Q: How does a small helical protein grip a surface where greasy side chains lie among glycines, exposed backbone and charges? The target is a bacterial thioredoxin-like [2Fe-2S] ferredoxin, and the binder has 84 residues.

The target sequence is: MVTIAICVGSSCHLKGAYDIIHQCEETISKLGLRDQVELKGTFCLGKCSQEGVTIVIDDEIETGVTPDNFQRIFKEKVMVKVKED

The starting design is: NLIEKLIEVIKKIAAGSEEIVRRLVEIVERFERIMEEKGSKRRTFYESILEEFLRYAQEHPDDPEVLEELIDEFEAFIEFIEKQ

Predicted starting complex, target first:
Amino acid sequence: MVTIAICVGSSCHLKGAYDIIHQCEETISKLGLRDQVELKGTFCLGKCSQEGVTIVIDDEIETGVTPDNFQRIFKEKVMVKVKED
Amino acid sequence: NLIEKLIEVIKKIAAGSEEIVRRLVEIVERFERIMEEKGSKRRTFYESILEEFLRYAQEHPDDPEVLEELIDEFEAFIEFIEKQ
């Protein structure tokens, strides 16, 4: 089980976070990964990158995540872990 | 029920402040109302956020600054999902 936690604790990035949540849910559904990938929310207490949304994939922090780069990050960071299991 | 468990945890965390307890209970009640009214397809995801909020609060039970910051961040989140 790979866990993706999307930071929702910064109001300045909430729109971007919402878009990434939607993309993540859609990707999990389209690829049939509901039993392999878990989507969660988290709080970063104002320590997030100002350039984008922070997400945590298992214990690995990814900063600067945007709706434009999320699919690349999913392929490079999430799918690799799914395939290794 | 997850909401009932969360309310019990909130009461234990904020034992030293009636105002913090009141704010937390109000936030949980708003969350539940929004989930019922919108019939949200994302209820499980939003519940995971509430669980994370409470887990983090349980790790800092004697830190009112952390608790107040968490409350502020969760209120902003609630306001955002109300606009959906």

A: It has to cover the greasy parts while giving buried polar groups new partners. The starting design brings its third and fourth helices against the target's Val8, Tyr18, Phe43 and the strand from Leu39 to Thr42. All structures and binding changes here are computed predictions, not observations. Each step is compared with the running best, initially the starting design.

Q: The first step pairs I49V with E52Y. The binder's Ile49 lies against the target's Val8, Gly41 and Phe43, and its Glu52 hydrogen-bonds to the target's Thr42. What happens?

A: Predicted binding hardly moves, so neither edit is kept. Valine retains the same neighbours. Tyrosine trades the Thr42 hydrogen bond for one to the backbone of the target's Phe43, possibly an even exchange.

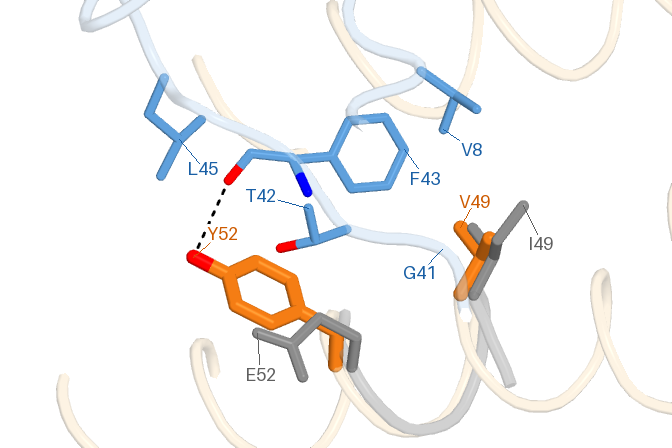
I49V and E52Y near the target's Val8, Thr42 and Phe43, with old side chains gray, new ones orange and target residues blue. Each close-up shows one of several predicted models, with close polar atoms joined by dashes; the text counts only contacts that most of the models share.

Q: What about F74I, where the binder's Phe74 rests on the target's Phe43?

A: The variant is expected to be a weaker binder and is dropped. It has no reliable docked arrangement. A shorter, branched side chain probably cannot replace the ring, either against the target or between the binder's helices.

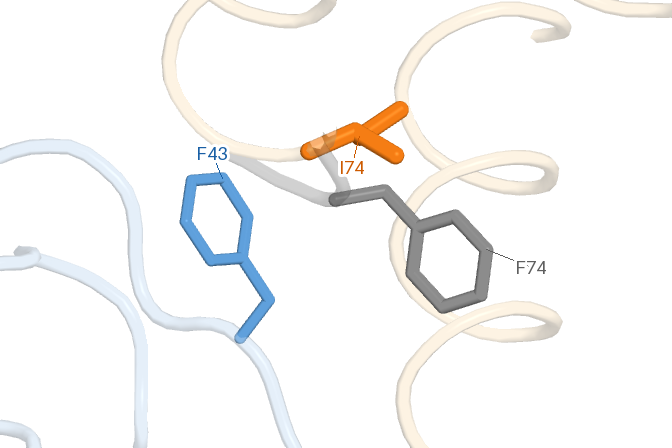
F74I beside the target's Phe43.

Q: Now I49V returns with I78V. Ile49 touches the target's Val8, Gly41 and Phe43, while the binder's Ile78 has no lasting contact. How does the pair fare?

A: It comes out ahead in the prediction and becomes the running best. Val49 still meets the target's Val8 and Phe43, and Val78 stays off the interface. Trimming both may let the helices settle better, but the contacts do not explain the gain, and neither edit is tested alone.

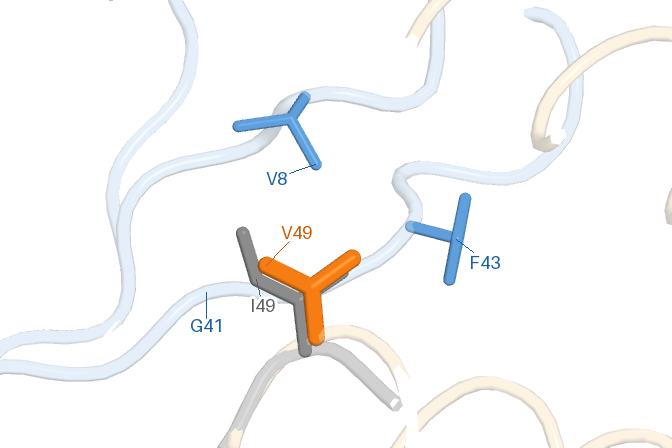
I49V with the target's Val8, Gly41 and Phe43.

Q: Next come F53I, E73Y and I81V. The binder's Phe53 and Glu73 both touch the target's Phe43, Glu73 also meets Gly9, and Ile81 grazes the target's Tyr18. And the result?

A: A large predicted loss, with no dependable pose, so all are discarded. Removing a ring from beside the target's Phe43 or crowding its Gly9 loop with tyrosine could each be responsible.

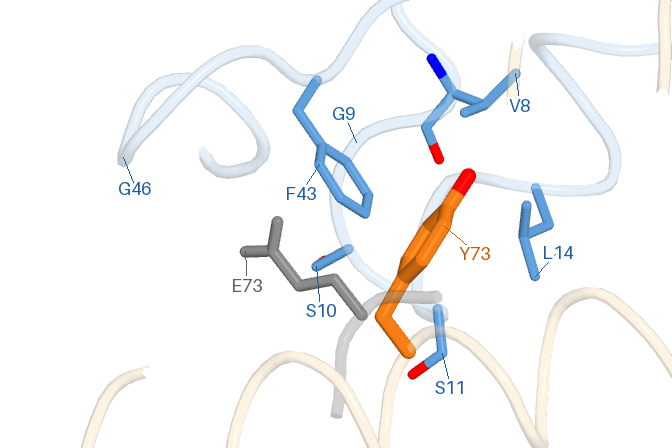
E73Y near the target's Gly9, Ser10 and Phe43.

Q: E52D shortens the binder's acid that hydrogen-bonds to the target's Thr42 and leans on Phe43. Does length matter?

A: The prediction is essentially level, and Glu52 stays. Aspartate keeps the Thr42 bond and adds one to the backbone of the target's Phe43, suggesting that either length can reach a polar partner.

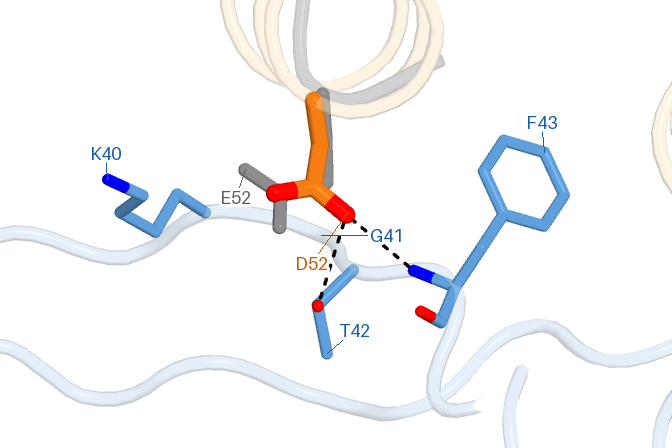
E52D beside the target's Thr42 and Phe43.

Q: What of E69P, L70T and F80R? The binder's Glu69 brushes the target's Gly46, Leu70 touches its Phe43, and Phe80 covers its Leu14, Lys15 and Tyr18.

A: There is no clear predicted change, and nothing is carried forward. Pro69 makes no regular contact, and Thr70 only skims the target's Leu45. Arg80 lies against the target's His13 and hydrogen-bonds to Ser10 and the Val8 backbone, which may offset the lost greasy contacts.

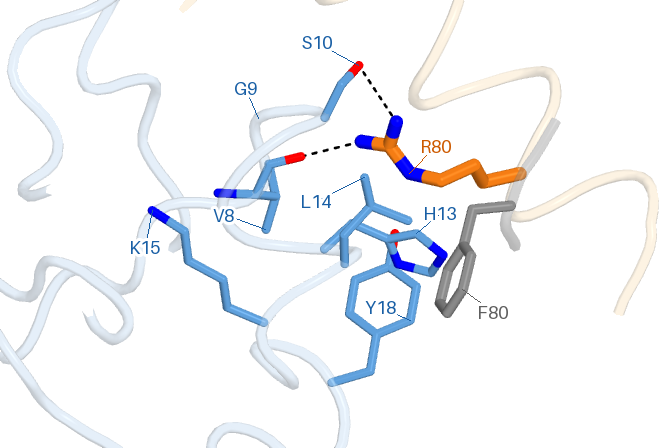
F80R among the target's Val8, Ser10, His13 and Tyr18.

Q: Then F45M, L70F and F80M. The binder's Phe45 sits among the target's Val8, Ile21, Leu39, Lys40 and Gly41; Leu70 meets Phe43, and Phe80 meets Leu14, Lys15 and Tyr18. What follows?

A: These come out about even in the prediction and are set aside. Met45 keeps the target's Ile21, Leu39 and Lys40, Met80 touches its His13 and Tyr18, and Phe70 has no persistent contact. Methionine, flexible and nonpolar, seems a passable substitute for both rings.

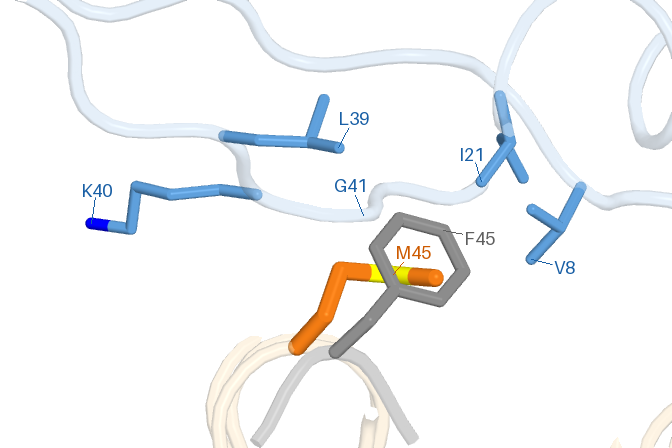
F45M among the target's Val8, Ile21, Leu39 and Lys40.

Q: F45N alters that same binder position, near the target's Ile21 and Leu39, while F77V replaces a ring resting on the target's Val8. How do they do?

A: The design falls far behind in the prediction, without a trustworthy pose, and is dropped. Asparagine is small and polar for such a greasy patch, and valine may leave a gap over the target's Val8. Their shares cannot be separated.

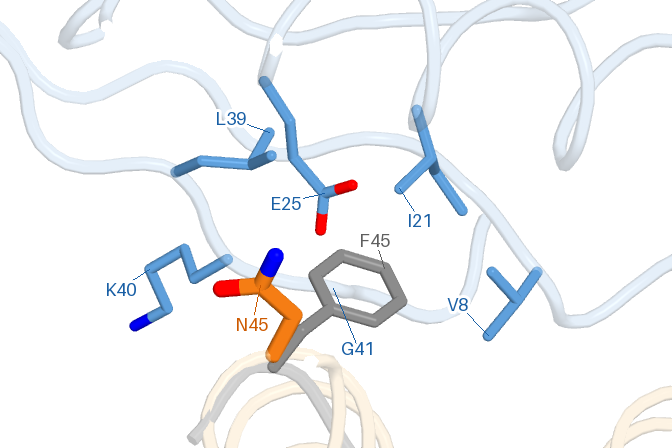
F45N laid onto the earlier design's pose, near the target's Val8, Ile21 and Leu39.

Q: Consider S48K, F74I and A76L. The binder's Ser48 touches the target's Lys40 and hydrogen-bonds to the Gly41 backbone, Phe74 meets the target's Phe43, and Ala76 grazes its Ser11 and Leu14. What is predicted?

A: A much weaker binder is expected, so the running best stands. No convincing pose emerges. F74I already brings a predicted loss alone; lysine may add repulsion from the target's Lys40 and forfeit the backbone bond, and leucine may be too bulky.

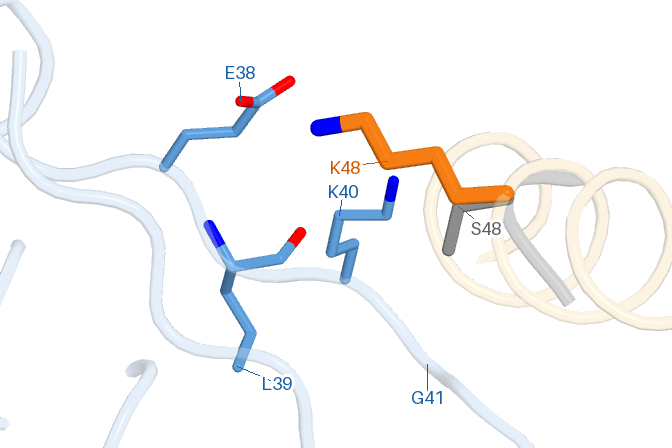
S48K laid onto the earlier design's pose, near the target's Leu39, Lys40 and Gly41.

Q: And I81R, where the binder's isoleucine only just reaches the target's Tyr18?

A: It makes little difference to the prediction and is not kept. Arginine lies more fully against that ring, but an extra contact at what is probably an exposed edge seems worth little.

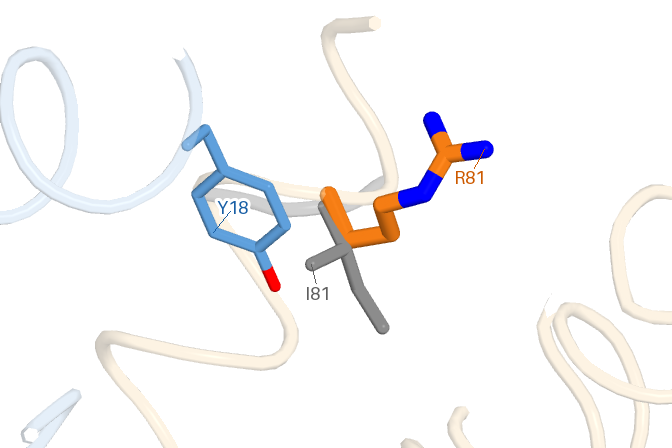
I81R beside the target's Tyr18.

Q: F53L, L70V and E73L all change binder residues touching the target's Phe43, with Glu73 also against Gly9. How does that go?

A: The trio comes out behind in the prediction and is left out. Its placement is uncertain. Leucine and valine are greasy, but they may match the target's Phe43 less well, and Leu73 offers no side-chain hydrogen bonds to the nearby loops.

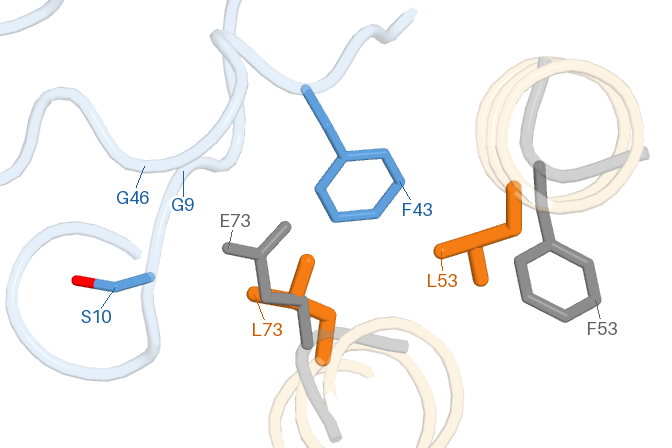
E73L and F53L near the target's Gly9, Ser10 and Phe43.

Q: What does E73I do alone, replacing the binder's glutamate against the target's Gly9 and Phe43?

A: It brings a large predicted loss, with no reliable pose, and is discarded. In several other variants Glu73 hydrogen-bonds to the target's Ser10, so this spot probably wants a slender side chain with a polar tip. That would also fit the designs carrying tyrosine or leucine here.

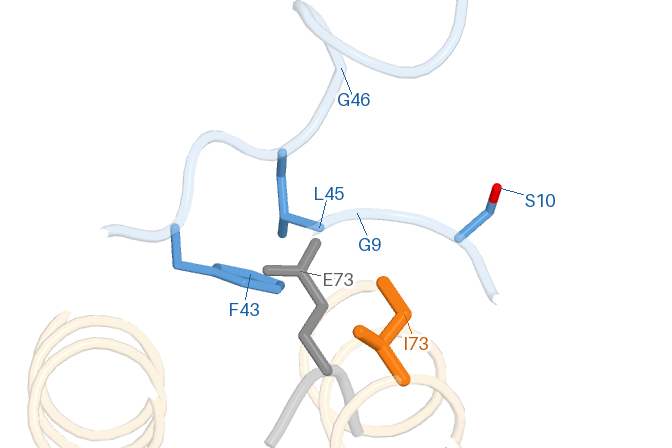
E73I near the target's Gly9, Ser10, Phe43 and Leu45.

Q: Now F53R and E69S. The binder's Phe53 rests on the target's Phe43, and Glu69 lightly touches its Gly46. What comes of them?

A: This is expected to be a far weaker binder, with no settled placement, and is dropped. Position 69 accepts proline in an earlier combination, so suspicion falls on putting a charge against the target's Phe43, though that edit is not isolated.

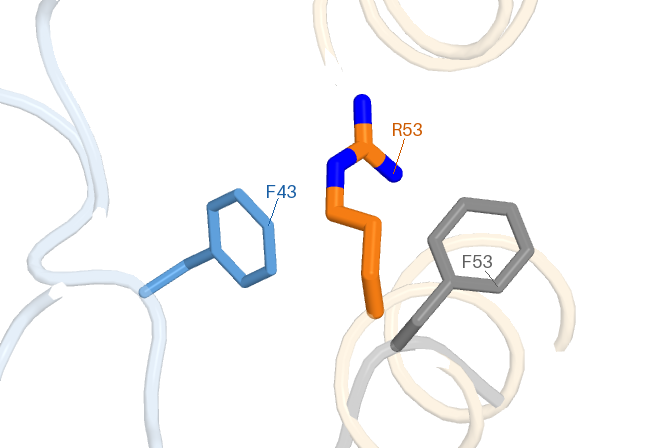
F53R beside the target's Phe43.

Q: F53Y adds a hydroxyl to that same binder ring on the target's Phe43. What is its effect?

A: A predicted loss, so Phe53 stays. Tyrosine still lies against the target's Phe43, but its hydroxyl may be cramped or lack a partner. Together with the isoleucine, leucine and arginine variants, this suggests a preference for a plain nonpolar ring.

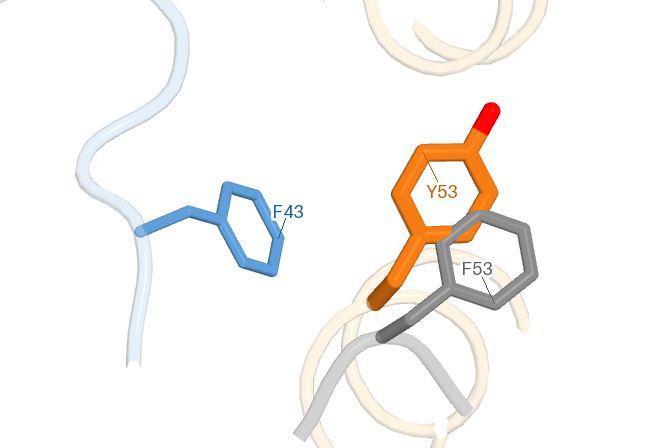
F53Y against the target's Phe43.

Q: How about F80W, enlarging the binder's ring over the target's Leu14, Lys15 and Tyr18?

A: Predicted binding stays about the same, and the edit is not adopted. Tryptophan keeps the target's Tyr18 and swaps the others for Val8, His13 and Ala17. As with arginine and methionine, there seems to be room for different large side chains.

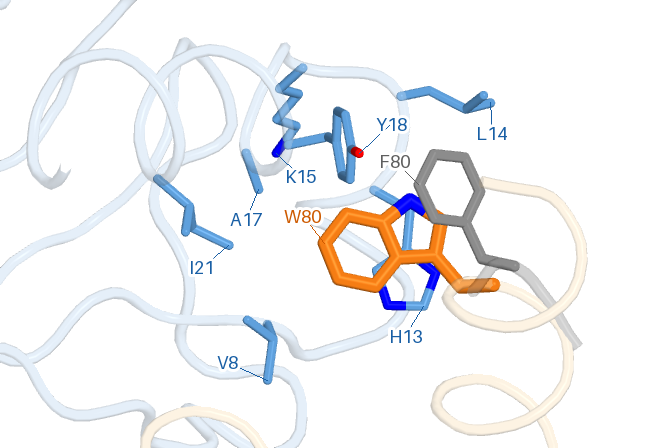
F80W among the target's Val8, His13, Ala17 and Tyr18.

Q: K38S changes a binder loop residue with no regular target contact. What happens?

A: A large predicted gain makes this the running best. Ser38 has no steady contact either, but the interface shifts. The binder's Lys41 hydrogen-bonds to the target's Ser29, Tyr56 reaches the target's Phe43, and Glu73 bonds to the target's Cys44 backbone, while Val49 leaves the target's Val8. Serine may reshape the loop leading into the third helix, though the contacts do not establish the cause.

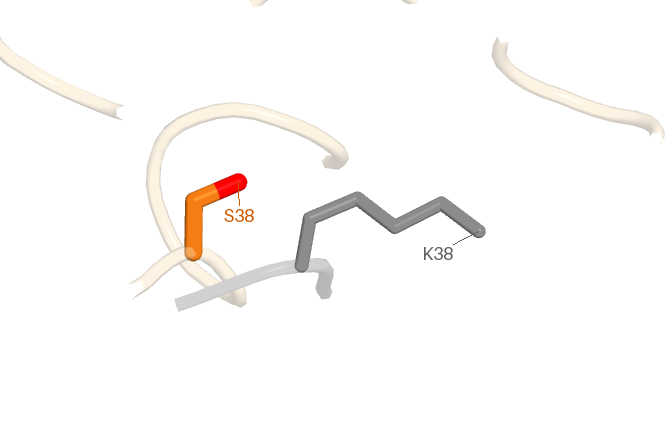
K38S, with no target residue close enough to be drawn.

Q: What about K41R, H60Y and E69Q? The binder's Lys41 bonds to the target's Ser29, His60 has no lasting contact, and Glu69 now touches the target's Leu45 and bonds to its Gly46 backbone.

A: Together they are expected to give a stronger binder, and all are kept. Arg41 lies against the target's Glu25 and Arg34, Tyr60 stays off the interface, and Gln69 retains only the target's Leu45. Arginine's broader contact may help despite the like charge of Arg34, but no edit can be credited individually.

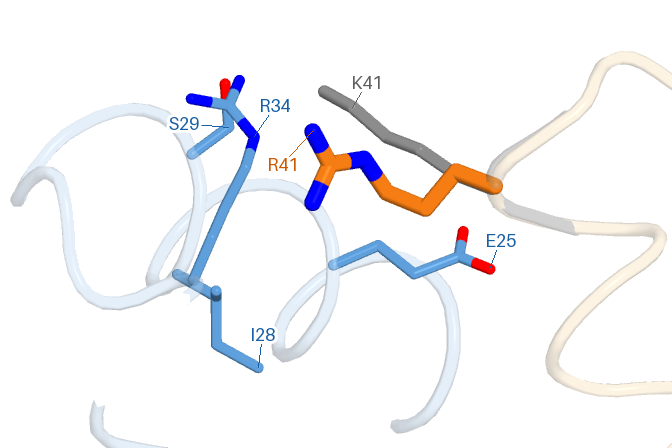
K41R near the target's Glu25, Ser29 and Arg34.

Q: Which design is best overall?

A: The one carrying K38S, K41R, I49V, H60Y, E69Q and I78V. It comes out far ahead of the start in the prediction, with a confidently modelled interface.

Its sequence is: NLIEKLIEVIKKIAAGSEEIVRRLVEIVERFERIMEESGSRRRTFYESVLEEFLRYAQEYPDDPEVLEQLIDEFEAFVEFIEKQ

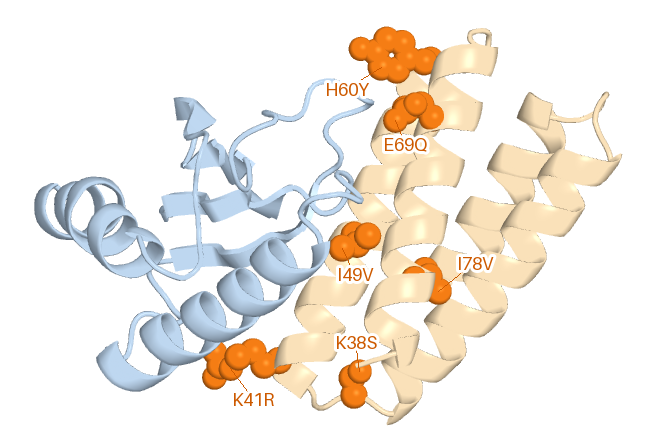
The whole final complex, with the target pale blue, the binder pale orange and side chains that differ from the start as orange spheres.

Q: So what does this target want from a binder?

A: The predictions favor a nonpolar cluster around the target's Phe43, with phenylalanine at binder positions 53 and 74, accompanied by Val49, Tyr56 and Leu70. They favor glutamate at 73, which in the final model hydrogen-bonds to the target's backbone from Cys44 to Gly46. Position 45 appears to need a sizeable nonpolar side chain for the target's Ile21 and Leu39, with Phe77 nearby covering its Val8.

Among the polar contacts, the binder's Ser48 bonds to the target's Gly41 backbone, Glu52 to its Lys40 and Thr42, and Arg42 to its Tyr18 and Glu25. Positions 52, 80 and 81 look tolerant. Away from the interface, serine at 38 is strongly favored over lysine.

The predictions argue against replacing the rings at 53 and 74 or putting a greasy side chain at 73. On the less direct evidence of combined edits, they also discourage a small polar residue at 45, a small one at 77 and lysine at 48.